User: How does this 86-residue minibinder sit on its target, the phosphatase-like domain of a beta-lactamase hydrolase-like protein from Alphaproteobacteria?

Target: MSDFRFVTESLSVSPQVDPADMARAAAQGFVLVINNRPDGEDPGQPSSASVEAAARAAGMDYLHVPVRGGPTPDQVEIMRAAFEAAGGPVLAFCRSGTRSIVTWSIGQALAGVDRETLVAQGYAAGYDLSGVLPA

Starting binder: EKITFEELKEKALKEYNYLMEKSKNGDKEEKYKYAEELYSLLYAYYIAGYKIGFKVKDFDDFRKPLYEAVHEEIGDPNFFDDAFKQ

Here is the predicted structure of the unmutated complex.
Amino acid sequence: MSDFRFVTESLSVSPQVDPADMARAAAQGFVLVINNRPDGEDPGQPSSASVEAAARAAGMDYLHVPVRGGPTPDQVEIMRAAFEAAGGPVLAFCRSGTRSIVTWSIGQALAGVDRETLVAQGYAAGYDLSGVLPA
Amino acid sequence: EKITFEELKEKALKEYNYLMEKSKNGDKEEKYKYAEELYSLLYAYYIAGYKIGFKVKDFDDFRKPLYEAVHEEIGDPNFFDDAFKQ
Repeated sequence: MSDFRFVTESLSVSPQVDPADMARAAAQGFVLVINNRPDGEDPGQPSSASVEAAARAAGMDYLHVPVRGGPTPDQVEIMRAAFEAAGGPVLAFCRSGTRSIVTWSIGQALAGVDRETLVAQGYAAGYDLSGVLPA
Repeated sequence: EKITFEELKEKALKEYNYLMEKSKNGDKEEKYKYAEELYSLLYAYYIAGYKIGFKVKDFDDFRKPLYEAVHEEIGDPNFFDDAFKQ
């Protein structure tokens, strides 16, 4: 059972989820699941398709934005647009949650949120964003 | 005092090439150190260009191959997850 880590009212991040976790995510009020993990990274990794089917069956929207290494500007903009359109809290995941929160945080910095706020939000969720966000 | 878009690109490319040479010529620890600096550099220039009013699209054509080259240099698909985790 994966740990949904609170970042803001609009975003929680998680390590790799199982399809079975999608009913619990929907029950917690999430409206969109974003998968930032490429398929096939580890043996036994649930496919994006299997998580998508479970997310949609639970009544949530789903988006696959696979980030390899660090996020590209295109992926940052796709994530920003998804957050703006969601109309409710988003659950984003990858292997550890790191790619998801980093991609989100770059979009927040572009929108003018100060570095100190984003680093504090990351720290509270279990992530160190100080190395990716400029001073 | 304002930097132009072309000056920002020139500065970014100069710093990128320096760090990329260090990464390519380094041992395992040095490759990872300079890869972290390369990602941080690319995000810093992305945010800086955006803040001074440059379109992300114009910067994207310049920066996308640089991101891809860093990824290929590292060769470890889990590097980013491990480097910035608490």

Reply: All structures and outcomes here are computed predictions, with no experimental confirmation. The binder's second helix lays Y43, Y46 and I47 across a nonpolar patch that includes target P71, P73, I106 and L110. Its third helix passes target P73 and D74. Its fourth sets F80 against the target's G69–P71 loop and pairs D81 and D82 with target R99 and R95. This design is the current lead, and each step changes whichever design holds that place.

User: Up, down or flat: predicted binding after N78E?

Reply: Down. Binder N78, in the fourth helix, rests against target R95. Glutamate might seem a natural partner for arginine, but the variant has no reliable pose, so its contacts cannot explain the drop.

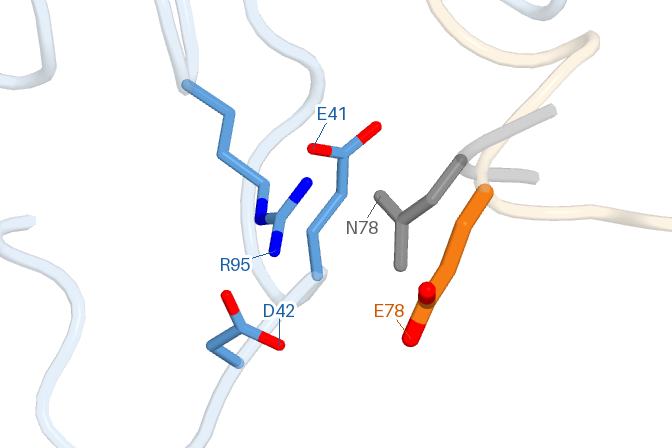
N78E overlaid on the earlier pose, with the old side chain gray, the new one orange and target E41, D42 and R95 blue. Dashes in these pictures mark polar contacts in a single prediction; the text goes by what most predictions agree on, which may be fewer bonds.

User: Where does D60M land relative to the current lead?

Reply: Below it, as modelled. Binder D60, in the third helix, lies near the similarly charged target D74. Methionine removes that charge, yet the binder cannot be placed with confidence, suggesting that aspartate offers something worth the repulsion.

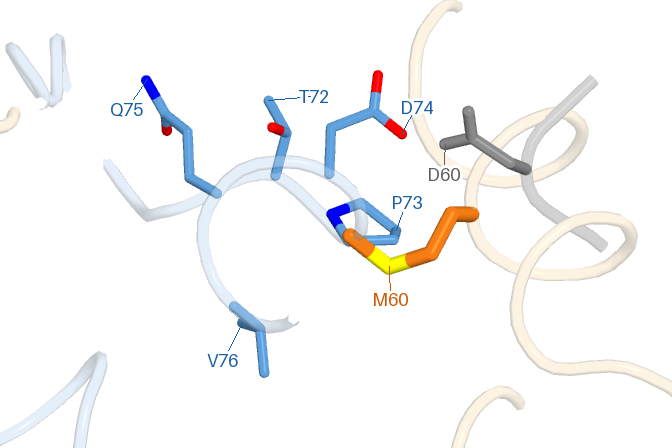
D60M overlaid on the earlier pose, beside target T72, P73 and D74.

User: With N78L, is binding tightened or loosened?

Reply: Loosened, by the look of the prediction. Leucine is close to asparagine in size but cannot hydrogen-bond through its side chain. Polarity may matter beside target R95, though the variant's placement is uncertain.

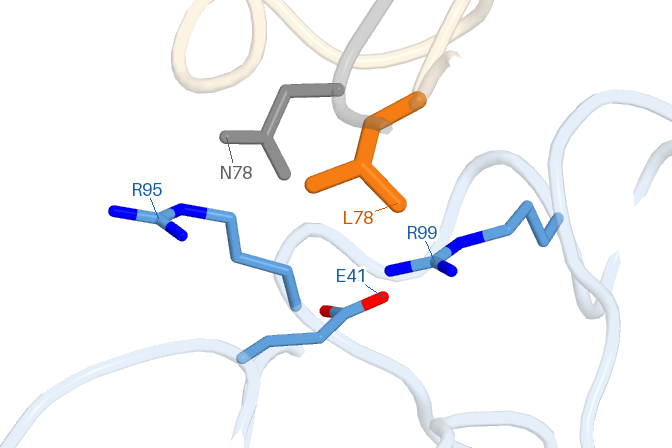
N78L with target E41, R95 and R99.

User: Does I47V reduce the binder's hold?

Reply: Yes, the predicted hold is reduced. Binder I47 nestles against target L110 and P134. Valine is one carbon smaller and may fill that space less well, although there is no dependable pose to check.

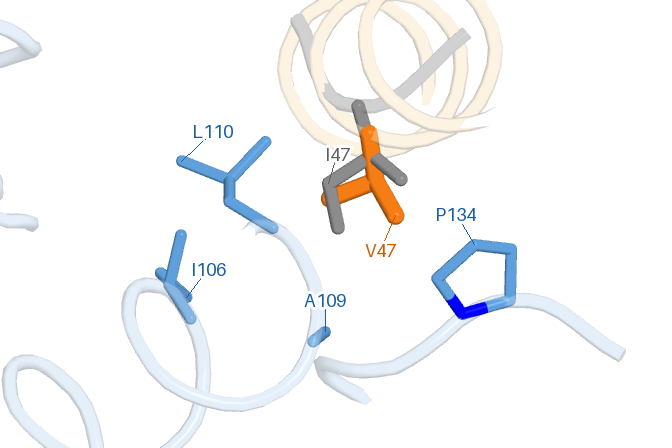
I47V with target I106, A109, L110 and P134.

User: Characterise the outcome of Y43G.

Reply: Impaired binding is predicted. Binder Y43 covers target G70, P71, I106 and V132 and hydrogen-bonds to the P71 backbone. The variant's pose is unresolved, but glycine gives up both ring and hydroxyl and tends to destabilise helices, all plausible costs.

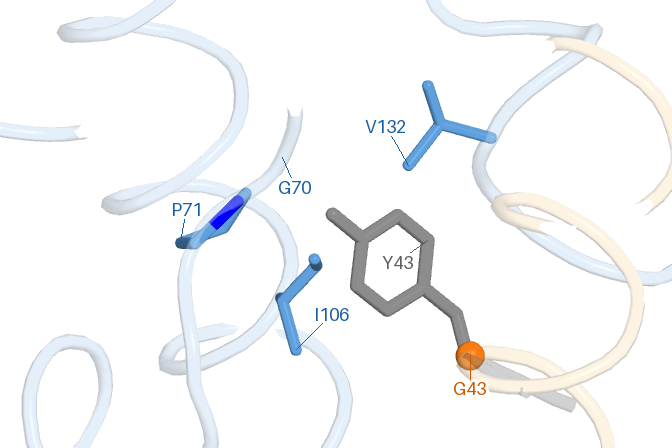
Y43G with target G70, P71, I106 and V132.

User: Is binding up, down or flat after D81T?

Reply: Down, in the prediction. Binder D81 lies against target T98 and forms a salt bridge with target R99. No trustworthy pose emerges with threonine, and losing the charge pair is a likely reason.

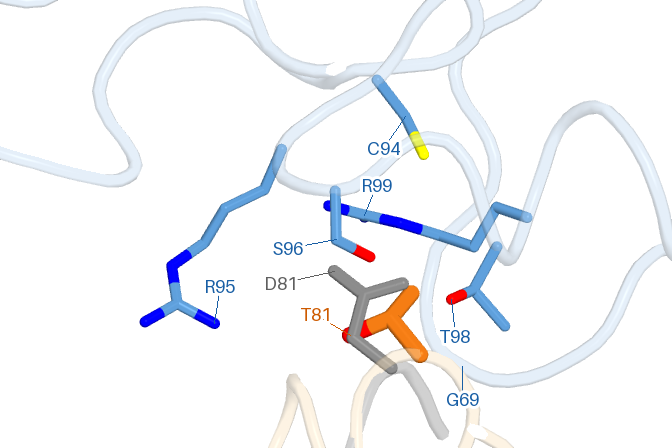
D81T with target R95, S96, T98 and R99.

User: Where does Y39A land against the current lead?

Reply: Below it in predicted binding. Binder Y39, in the second helix, only grazes target G69 and G70, and the alanine variant has no clear placement, so contacts explain little. The starting design remains the current lead.

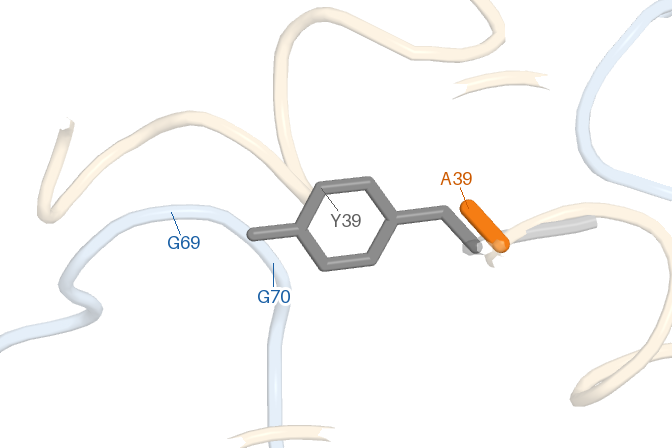
Y39A overlaid on the earlier pose, near target G69 and G70.

User: Does R63L tighten or loosen binding?

Reply: It tightens predicted binding greatly, and this variant becomes the current lead. In the binder's third helix, R63 only brushes target P73, whereas leucine settles against it. Binder F59 now meets that proline too, and binder D60 contacts target D74 and hydrogen-bonds to its backbone. Binder S40 loses its hydrogen bond to the target G131 backbone, and binder D81 its packing against target R99. A nonpolar surround for the proline ring apparently outweighs those losses.

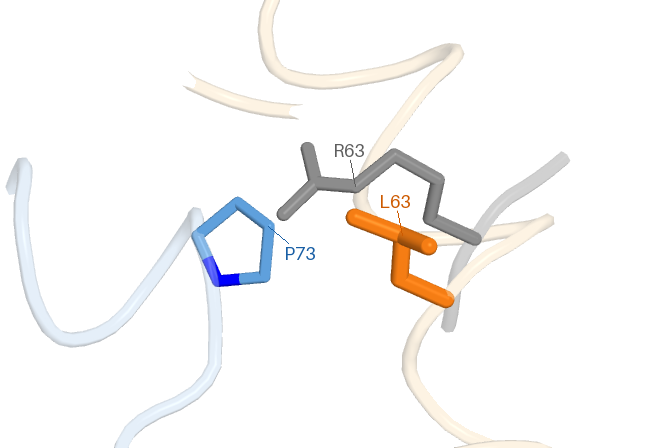
R63L with target P73.

User: How would you characterise F59L?

Reply: Improved binding, as computed, so it joins R63L in the current lead. Binder F59 presses on target P73, while leucine merely skims it. Binder Y46 gains a hydrogen bond to that proline's backbone and binder D81 gains packing against target T98, as binder Y39 eases off target G70. The smaller side chain may let its neighbours seat better.

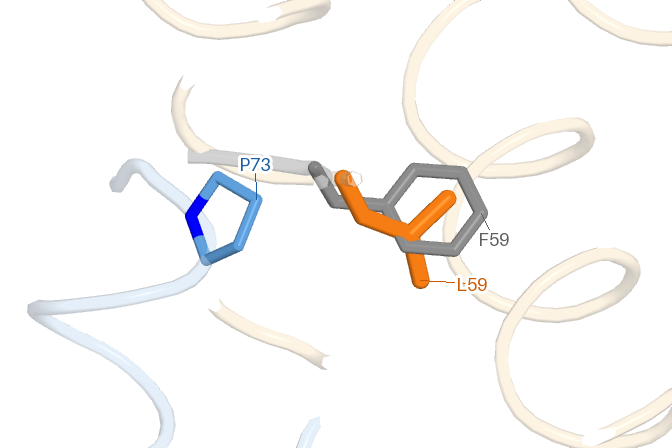
F59L with target P73.

User: Up, down or flat after Q86N?

Reply: Predicted binding is flat, so Q86 stays. At the binder's tail, either amide lies along target Y123, G126 and Y127. The hydrogen bond to G126 joins the two backbones, which may be why shortening the side chain matters little.

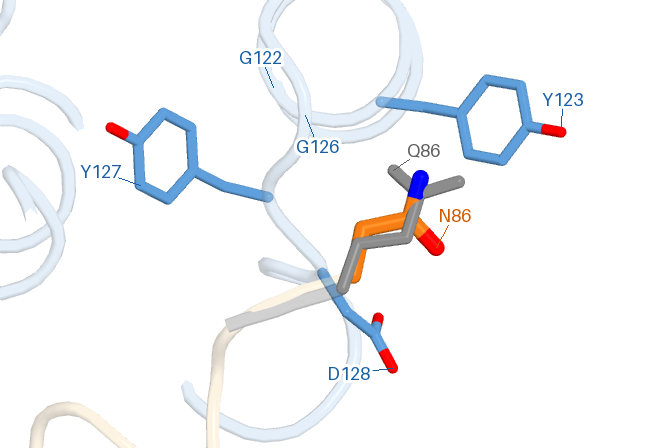
Q86N with target Y123, G126 and Y127.

User: Where does D60Y stand relative to the current lead?

Reply: Far below it, as modelled. Binder D60 now fits against target P73 and D74 and bonds to the D74 backbone, while the tyrosine variant finds no convincing pose. Together with D60M, this suggests a site for a short polar side chain.

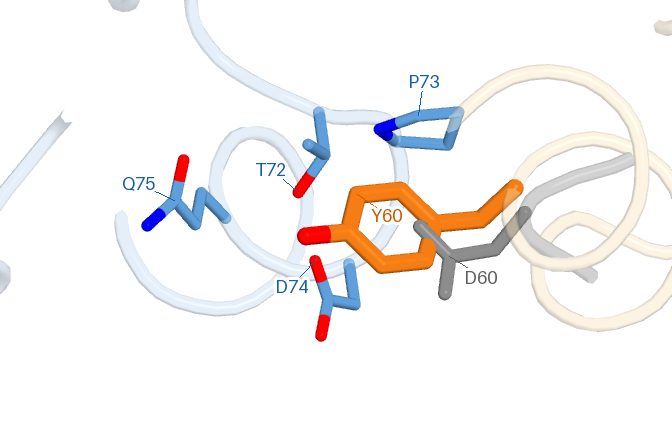
D60Y overlaid on the earlier pose, beside target T72, P73 and D74.

User: With N78Y, is binding tighter or looser?

Reply: Seemingly neither, in the prediction, so N78 stays. Asparagine hydrogen-bonds to target R95. Tyrosine still leans on R95 but bonds to target D42 and the E41 backbone, while binder D81 loses its hydrogen bond to target S96 and its packing against T98. These effects may cancel. A neutral polar group could be what glutamate and leucine lack here, though those changes sit on the starting design.

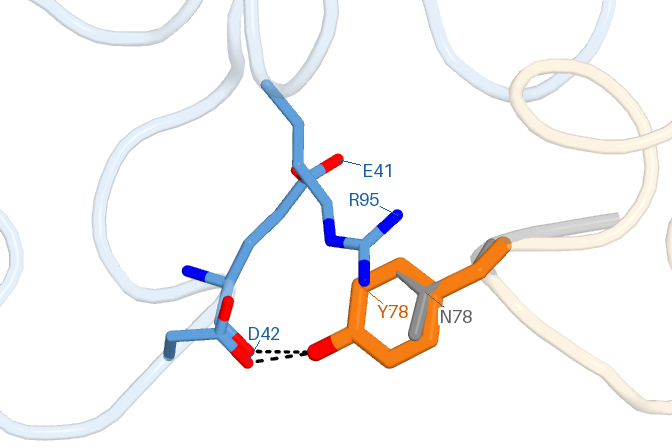
N78Y with target E41, D42 and R95.

User: Does F80L weaken the hold on the target?

Reply: Yes, the predicted hold is much weaker. Binder F80 spans target G69, G70, P71, T98, R99 and V102, of which leucine keeps only G69 and R99. Binder D81 and Q86 also lose backbone hydrogen bonds with target T98 and G126. The broad ring probably anchors this end of the binder.

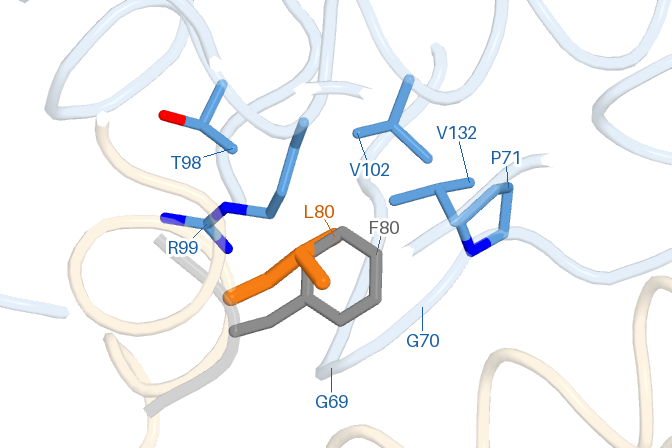
F80L with target G69, G70, P71, T98, R99 and V102.

User: Characterise the binding outcome of Y46F.

Reply: Improved predicted binding, and the change enters the current lead. The ring keeps its place against target P73, V76, I106 and L110, giving up the hydrogen bond to the P73 backbone. Binder D81 also trades its contacts with target S96 for packing against R99. The ring's nonpolar surroundings may not repay the cost of burying a hydroxyl.

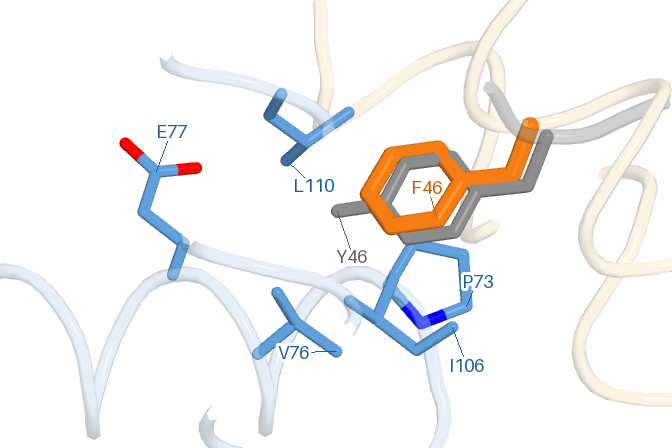
Y46F with target P73, V76, E77, I106 and L110.

User: Up, down or flat: binding after Y67L?

Reply: Up, as computed, so this change is carried forward too. Binder Y67, in the third helix, rests on target T72 and P73, while leucine makes only glancing contact with these and P71. Binder D81 loses its packing against target R99. Less bulk may help, but the contacts do not explain the gain.

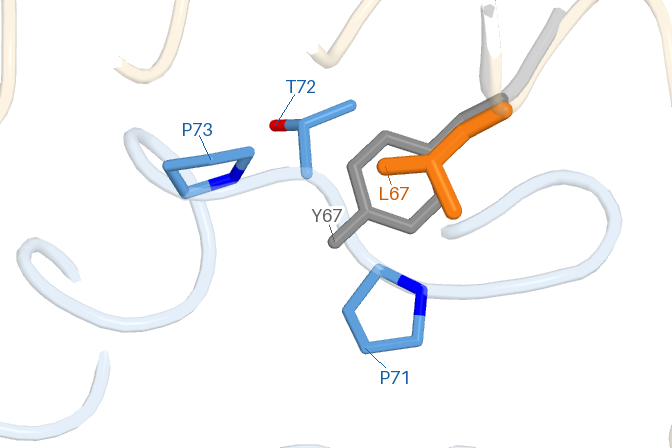
Y67L with target P71, T72 and P73.

User: Where does L67I land relative to the current lead?

Reply: On par in predicted binding, so L67 stays. Isoleucine sits against target G70 instead of skimming P71, T72 and P73. Either branched nonpolar shape seems acceptable.

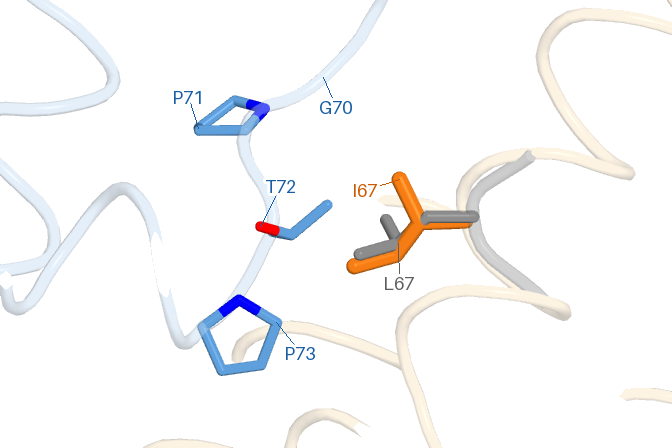
L67I with target G70, P71, T72 and P73.

User: Which design is best overall?

Reply: The one combining Y46F, F59L, R63L and Y67L, which has a confidently modelled interface and far better predicted binding than the start.

Its sequence: EKITFEELKEKALKEYNYLMEKSKNGDKEEKYKYAEELYSLLYAYFIAGYKIGFKVKDLDDFLKPLLEAVHEEIGDPNFFDDAFKQ

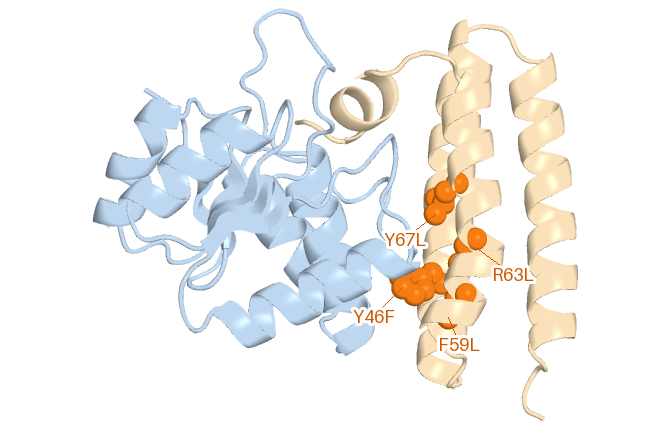
The final complex, with the target pale blue, the binder pale orange and the side chains changed from the start as orange spheres.

User: What does this target want from a binder?

Reply: The predictions favor nonpolar cover for target P73 and the patch around I106 and L110: leucine at binder position 63 above all, with F46, I47 and the hydrogen-bonding ring of Y43. At binder positions 59 and 67 they prefer leucine to the starting aromatics, with isoleucine comparable at 67. They also favor binder F80 beside the target's glycine loop, D81 facing its arginines, compact D60 by the target D74 backbone, and asparagine or tyrosine at binder position 78.

On the binder, they argue against shrinking Y39, Y43, I47 or especially F80, replacing D81 with threonine, placing glutamate or leucine at 78, and trading D60 for a larger, less polar side chain.